# Minibinder variants against phosphoribosylglycinamide formyltransferase 1

The target is phosphoribosylglycinamide formyltransferase 1 from Silvanigrellales.

Target sequence: MIVVLASGTGTNFEAIADAFPNKVKALICNIENAKVIAKAKQRNIPSYVVPHKNFISRNEHEIALLQSIKHLTDIKVIVLAGYMRVLTNIFFNEINKFSFPPLLINLHPAPLHLYKGAHAYEYAVDNKVTNWGLTVHEVIPELDSGKILNFISFPVFPFENTEQLKERVRPLEHQLLIKSIKKIISQENVTL

Starting binder sequence: SSLFLDRFQKFREAEGLDEVNFRFGLLFDQLILLGFEDVTEQLMAAYRAMEEALKTGDEAEVVENFKRTALSILEANAEEILEAEEEFQS

Computed backbone of the complex, before any changes:
Amino acid sequence: MIVVLASGTGTNFEAIADAFPNKVKALICNIENAKVIAKAKQRNIPSYVVPHKNFISRNEHEIALLQSIKHLTDIKVIVLAGYMRVLTNIFFNEINKFSFPPLLINLHPAPLHLYKGAHAYEYAVDNKVTNWGLTVHEVIPELDSGKILNFISFPVFPFENTEQLKERVRPLEHQLLIKSIKKIISQENVTL
Amino acid sequence: SSLFLDRFQKFREAEGLDEVNFRFGLLFDQLILLGFEDVTEQLMAAYRAMEEALKTGDEAEVVENFKRTALSILEANAEEILEAEEEFQS
Repeated sequence: MIVVLASGTGTNFEAIADAFPNKVKALICNIENAKVIAKAKQRNIPSYVVPHKNFISRNEHEIALLQSIKHLTDIKVIVLAGYMRVLTNIFFNEINKFSFPPLLINLHPAPLHLYKGAHAYEYAVDNKVTNWGLTVHEVIPELDSGKILNFISFPVFPFENTEQLKERVRPLEHQLLIKSIKKIISQENVTL
Repeated sequence: SSLFLDRFQKFREAEGLDEVNFRFGLLFDQLILLGFEDVTEQLMAAYRAMEEALKTGDEAEVVENFKRTALSILEANAEEILEAEEEFQS
């Protein structure tokens, strides 16, 4: 059903796992002892720890990531939820060998046309924007450039620092991901 | 079990500019998610009026006037918000 890739604390993983009981079939994590691993264990969700440090090349690492889940049938969506490495063409070539390739999605904490890359909330606060947004998009080899699946905009209040903005918006991140996943799961082989 | 009612009550109980701002932001975002554009427009207008009044007015009085206005807008729309929340969760 759902597979999640993560590197860190896993707050988005928790929200997805809690919203879709028994539908998150695996966590894949590239960092040993990341907090997300314990969160998967607490929920009886299999975790596959595939540290990138154990591999000579990105090719071998990305093949190993997908090897972890080759035994799973009916994977509809793979969610990048705080996964901190840029995926290469090798990952996409391997995912396309599945009989029914899953949709690969990511939440980017910015309006995708305005900001690509890391530290999007800091950018918004530092540049004193009055309006910002969250984008759920299909992941393709070009960073933060895939088809937009869902978007929501919200104000940035003048009193907010980066941490306050992140804290306020975190439930919006969770709900936008959940809404996007619900749409994908309810429709077989949906690309939109 | 209603997130809106919980947030509404916490906003009503909020004291001081910082807590009021934080609690208001949470309610505002929920209404965005539920698609209440007319309500969010009214709330934003009240918020901008508070920002302007803070330039010259007594902070405690300005904040309480904002809370009163925002609560009135929320109360007038509460039934529709609760119905939308229930549908959203189903």

Every structure and binding outcome here is a computed prediction, not a measurement.

## Variant 1: D29N

Problem: With the starting binder as the reference, would you estimate that D29N, in helix 2, strengthens, weakens or preserves binding?

Solution: Weakens, by this prediction. Binder D29 forms a salt bridge with target R168 and rests against target L172. Asparagine has a similar shape but no charge, which may explain the loss, though the variant cannot be placed reliably on the target. D29 stays.

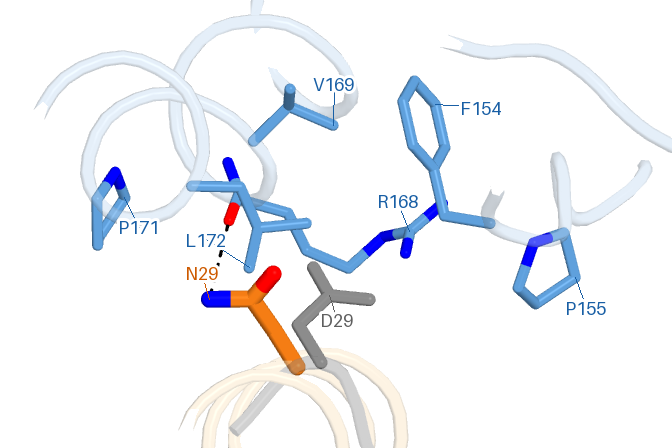
D29N near target R168 and L172, with the old side chain gray, the new one orange and target residues blue. Dashes in these pictures mark polar contacts in a single prediction; the description keeps to bonds found in a majority of the models.

## Variant 2: F28V

Problem: Is predicted binding gained or reduced with F28V, in binder helix 2?

Solution: Gained, by a large margin. Both side chains lie against target P155, and binder F88 now also reaches target K179. The compact valine may cover the proline while letting the helix settle better than a bulky ring allows. This variant becomes the reference.

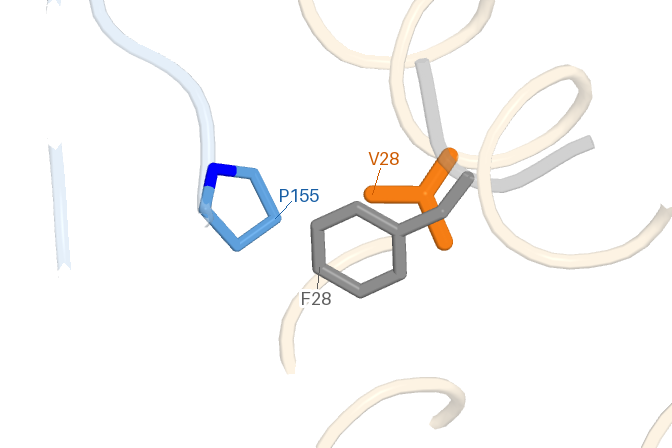
F28V beside target P155.

## Variant 3: D29E

Problem: Classify predicted binding after the binder mutation D29E as increased, decreased or unchanged.

Solution: Greatly decreased. Glutamate still touches target R168 and L172, but the salt bridge disappears. Binder F22 also loses target E167 and R168, and binder L26 loses that same arginine. The charge is conserved, so the extra methylene probably upsets the local fit. The reference stands.

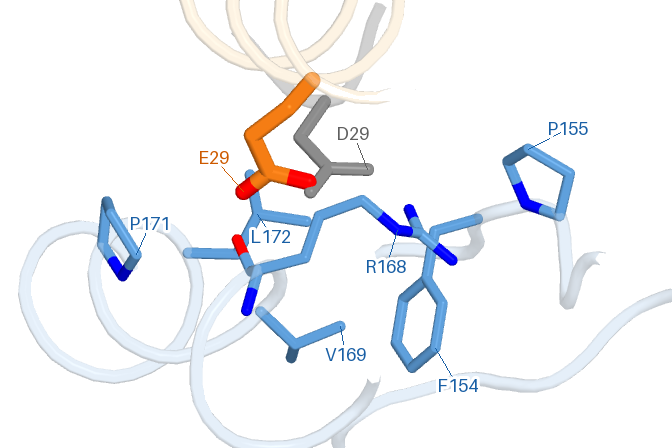
D29E with target R168, V169 and L172.

## Variant 4: D29W

Problem: What is your best estimate for D29W in the binder: stronger, weaker or preserved binding?

Solution: Much weaker, as modelled. No dependable bound arrangement emerges, so the new contacts are unknown. Tryptophan cannot form aspartate's salt bridge with target R168, and its double ring is plausibly too large for the space beside target L172. The mutation is dropped.

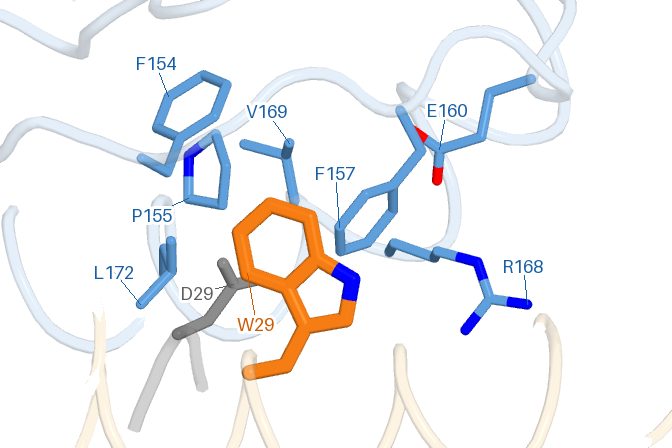
D29W among target F154, F157, R168 and L172.

## Variant 5: D29M

Problem: Does the binder gain or lose predicted affinity with D29M?

Solution: It loses a great deal. Again the binder's placement is uncertain. Methionine is flexible and suits nonpolar surfaces, but it lacks the short polar group with which aspartate engages target R168, a likely source of the loss. The reference keeps D29.

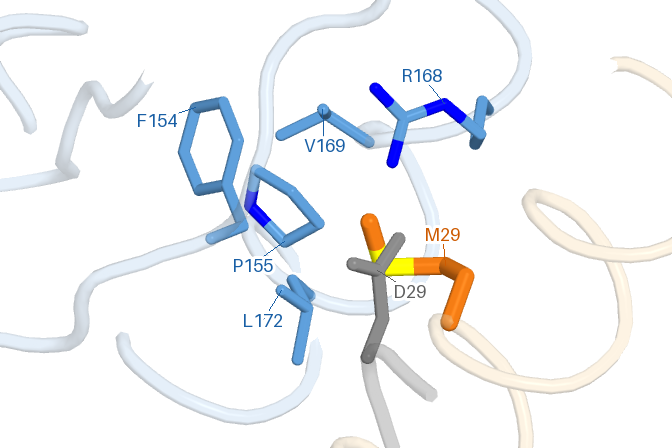
D29M near target F154, R168 and L172.

## Variant 6: I32E

Problem: Is computed binding increased, decreased or unchanged by I32E, in binder helix 2?

Solution: Decreased. Isoleucine sits against target I152 and F154, whereas glutamate retains only I152. A carboxylate is costly to remove from water, and these hydrophobic side chains presumably offer little in return. I32 is retained.

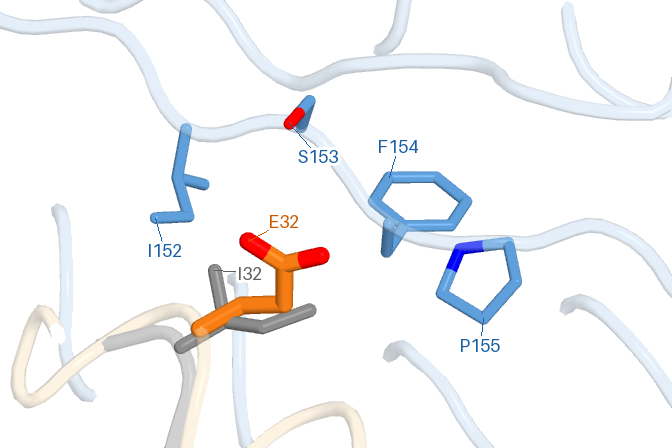
I32E beside the target stretch from I152 to P155.

## Variant 7: L33F

Problem: Would you expect L33F, in binder helix 2, to strengthen, weaken or preserve binding?

Solution: Strengthen it, according to the prediction. Phenylalanine keeps leucine's contacts with target I152, L172 and Q175 and adds target K179. The larger ring appears to fill more of the space between the target's strand and helix, where lysine's hydrocarbon stem can also offer a packing surface. L33F joins F28V in the reference.

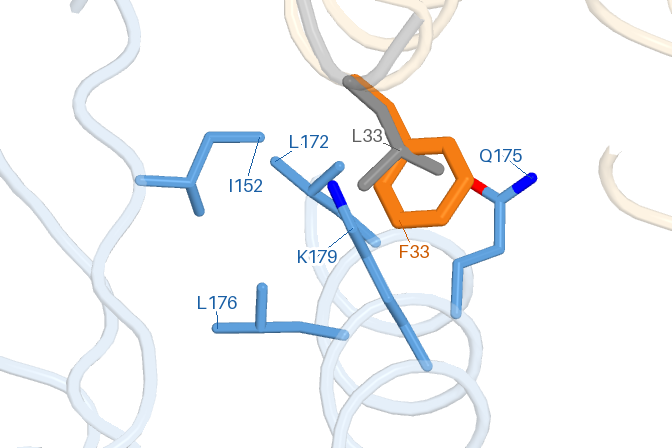
L33F with target I152, L172, Q175 and K179.

## Variant 8: G25D

Problem: Is modelled binding gained or reduced with G25D, in binder helix 2?

Solution: Sharply reduced. Glycine only grazes target F157 and R168, and the aspartate variant has no trustworthy placement. Although an acid could in principle pair with the arginine, the helix may pass too close to the target here to accommodate it. G25 stays.

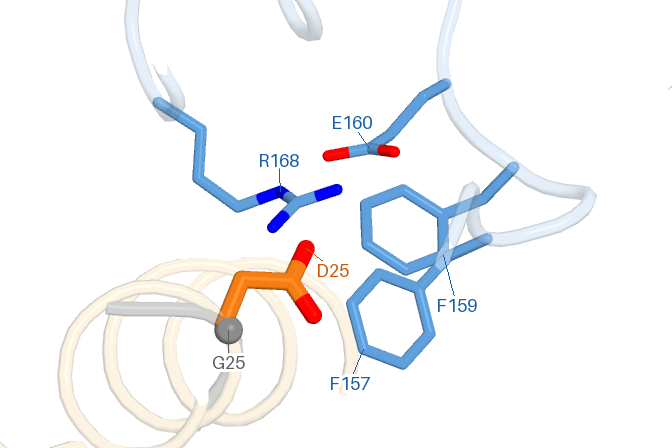
G25D laid onto the reference's pose, near target F157, F159, E160 and R168.

## Variant 9: S90K

Problem: Classify the predicted effect of S90K, in the binder's terminal loop: is binding increased, decreased or unchanged?

Solution: Essentially unchanged. Serine and lysine alike make only glancing contact with target K182. This chain end probably faces enough solvent for added length and charge to matter little. The mutation is not carried forward.

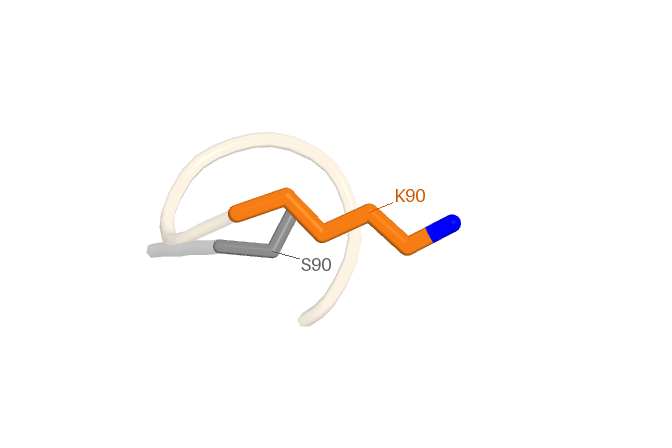
S90K, with no target residue close enough to be drawn.

## Variant 10: I32D

Problem: By your estimate, does the binder mutation I32D strengthen, weaken or preserve binding?

Solution: Weakens it greatly, by this prediction. Isoleucine's packing with target I152 and F154 gives way to faint contacts along the strand from I152 to P155. Elsewhere, binder L17 replaces binder N21 against target F159, suggesting a shift in seating. A short, charged side chain seems poorly suited to covering this hydrophobic strand. The reference stands.

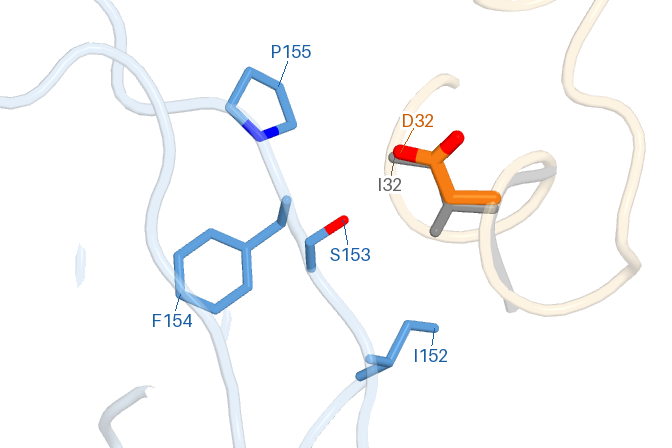
I32D alongside target I152, S153, F154 and P155.

## Variant 11: F33Q

Problem: Is predicted affinity gained or reduced when the binder carries F33Q?

Solution: Reduced. Glutamine holds on to target I152 but gives up L172, Q175 and K179. Binder I32 also loses target F154, and binder F88 loses target K179. Contacts rearrange along the target's F157 to F159 loop without making up the difference. A flexible amide apparently cannot replace the ring's broad nonpolar face, and F33 stays.

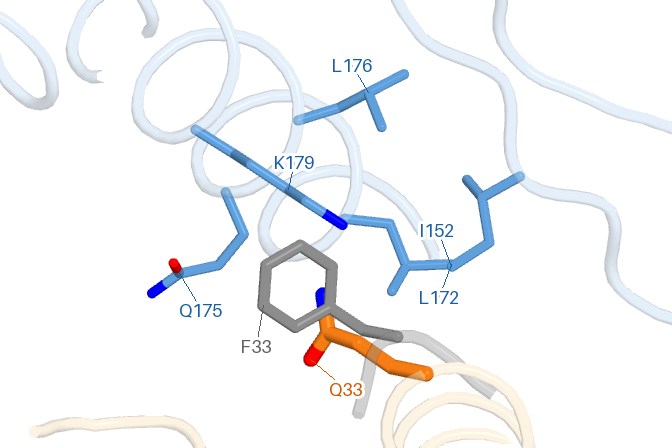
F33Q with target I152, L172, Q175 and K179.

## Variant 12: L26V

Problem: Does L26V, in binder helix 2, leave computed binding increased, decreased or unchanged?

Solution: About unchanged. Leucine leans on target R168, while the shorter valine scarcely reaches it. That contact therefore seems to contribute little by itself. The reference keeps L26.

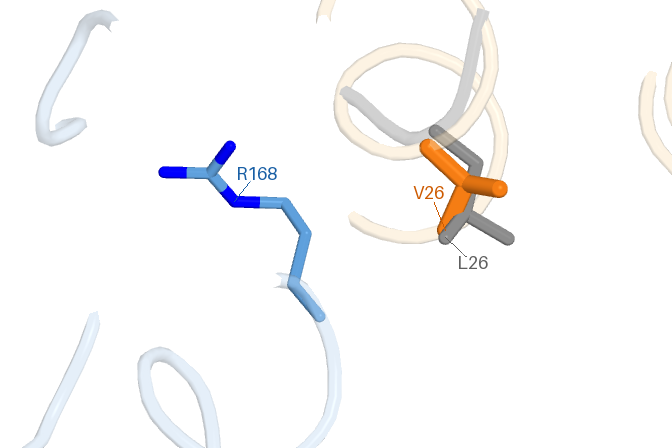
L26V beside target R168.

## Variant 13: I32E

Problem: Now that the reference contains F33, would you estimate that I32E strengthens, weakens or preserves binding?

Solution: Weakens, in the model. Glutamate merely brushes target I152 and S153, in place of isoleucine's packing with I152 and F154. Neighbouring binder F33 also loses target I152. Together with the earlier acidic substitutions, this suggests that position 32 needs nonpolar bulk. I32 remains.

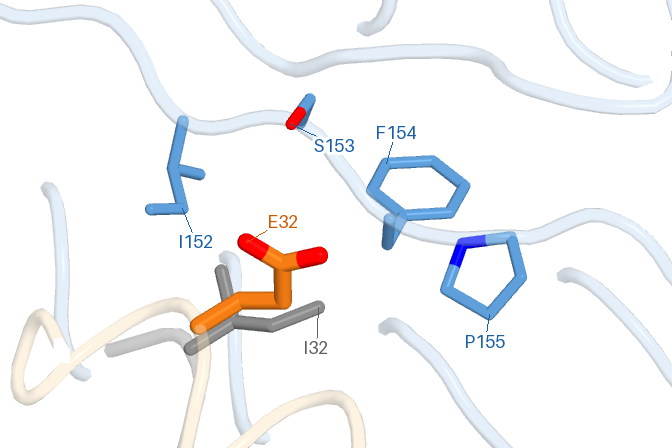
I32E near target I152, S153 and F154.

## Variant 14: Y47F

Problem: Is predicted binding gained or reduced with Y47F, in binder helix 3?

Solution: Neither; it is about the same. The ring still meets target F157 and now touches target P158 as well, with no clear benefit. Tyrosine's hydroxyl appears dispensable at this loop. The reference retains Y47.

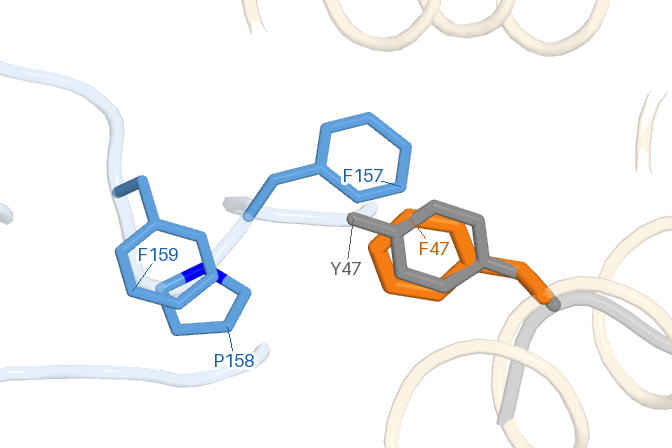
Y47F beside target F157, P158 and F159.

## Variant 15: R7F

Problem: Classify modelled binding with R7F, in binder helix 1, as increased, decreased or unchanged.

Solution: Increased. Arginine makes little contact with target P171, whereas phenylalanine settles against it. Aromatic faces often pair well with proline rings. Binder Q30 also gains a hydrogen bond to target Q175, so part of the benefit may be indirect. R7F enters the reference alongside F28V and L33F.

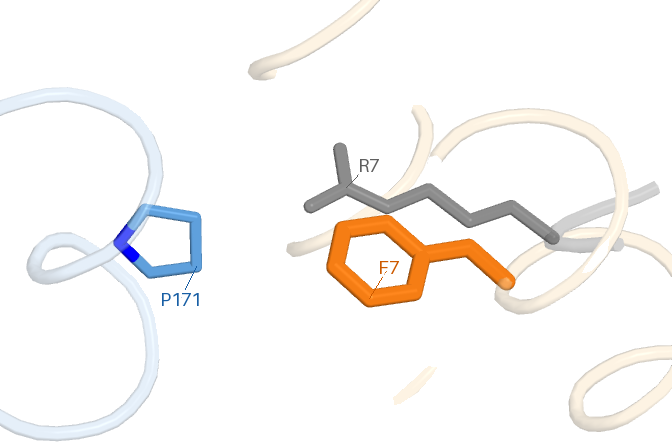
R7F beside target P171.

## Variant 16: D29N

Problem: On the reference containing F7, do you expect D29N to strengthen, weaken or preserve binding?

Solution: Roughly preserve it, by this prediction. A hydrogen bond to target R168 replaces the salt bridge, contact with target L172 persists, and binder L3 gains target Q175. The same mutation hurts the starting binder, so the improved surroundings may now let a neutral group of similar shape suffice. D29 is kept.

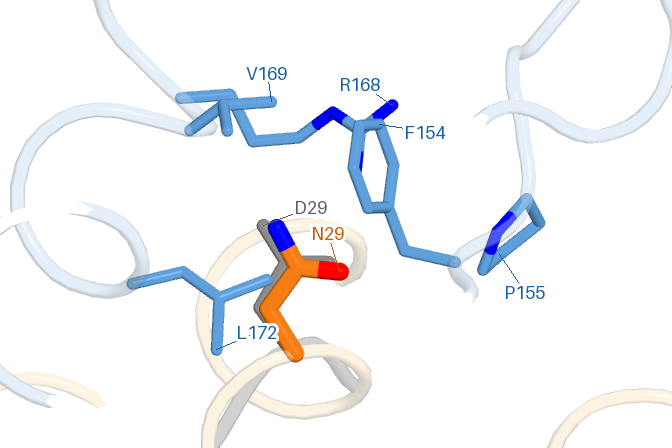
D29N with target R168, V169 and L172.

## Variant 17: N21R

Problem: Is computed binding gained or reduced with N21R, in binder helix 2?

Solution: Neither; it hardly moves. Arginine lies against target F159 just as asparagine does, and binder Y47 picks up contact with that same ring. The position seems to have room for a longer, charged side chain without rewarding it. N21 stays.

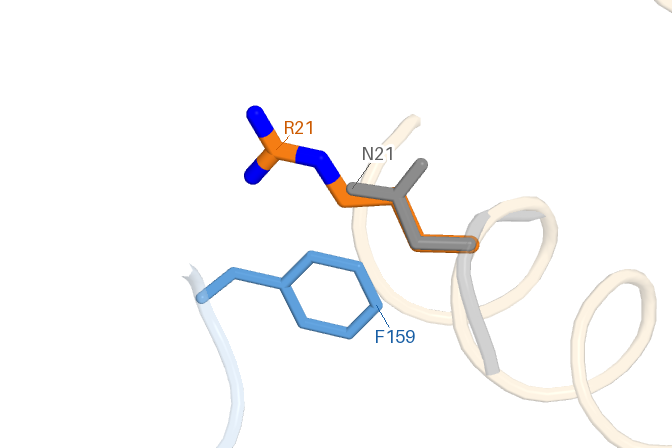
N21R beside target F159.

## Variant 18: D29M

Problem: With F7, V28 and F33 in the reference, is predicted binding increased, decreased or unchanged by D29M?

Solution: Decreased. Methionine nestles among target F154, R168, V169 and L172, and binder L3 gains target Q175, but the salt bridge is gone. The penalty is milder than in variant 5, yet the added packing apparently cannot replace a well-placed polar interaction with target R168. The mutation is dropped.

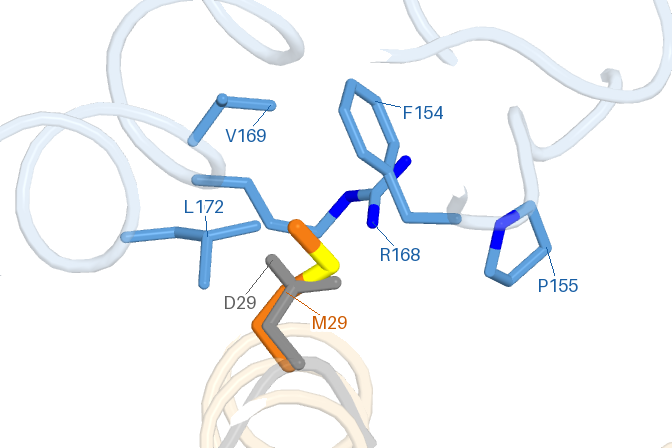
D29M among target F154, R168, V169 and L172.

## What the predictions favor

The best design overall carries R7F, F28V and L33F. It is predicted to bind far better than the starting binder, and its interface is modelled with confidence.

Final binder sequence: SSLFLDFFQKFREAEGLDEVNFRFGLLVDQLIFLGFEDVTEQLMAAYRAMEEALKTGDEAEVVENFKRTALSILEANAEEILEAEEEFQS

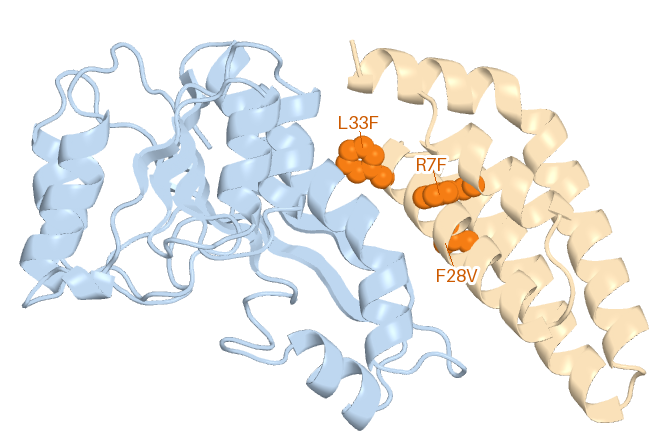
The final complex, with the target pale blue, the binder pale orange and the side chains that differ from the start as orange spheres.

Binder helix 2 carries most of the interface. The predictions favor nonpolar side chains sized to their sites: compact V28 against target P155, I32 against target I152 and F154, and aromatic F33 spanning target I152, L172, Q175 and K179. At binder position 29 they favor a short polar partner for target R168. Aspartate is the most dependable, with asparagine matching it only in the improved design.

Around this core, binder F7 supplies a ring for target P171, and binder Q30 hydrogen-bonds to target Q175. Binder F24, M44 and Y47 cover target F157, while binder F88 lies along the target helix at Q175, I178 and K179. The substitutions tested at binder positions 21, 26, 47 and 90 make little predicted difference.

The predictions argue against giving the binder aspartate in place of G25, a bulky ring at 28, longer or larger side chains at 29, acids at 32, or glutamine at 33.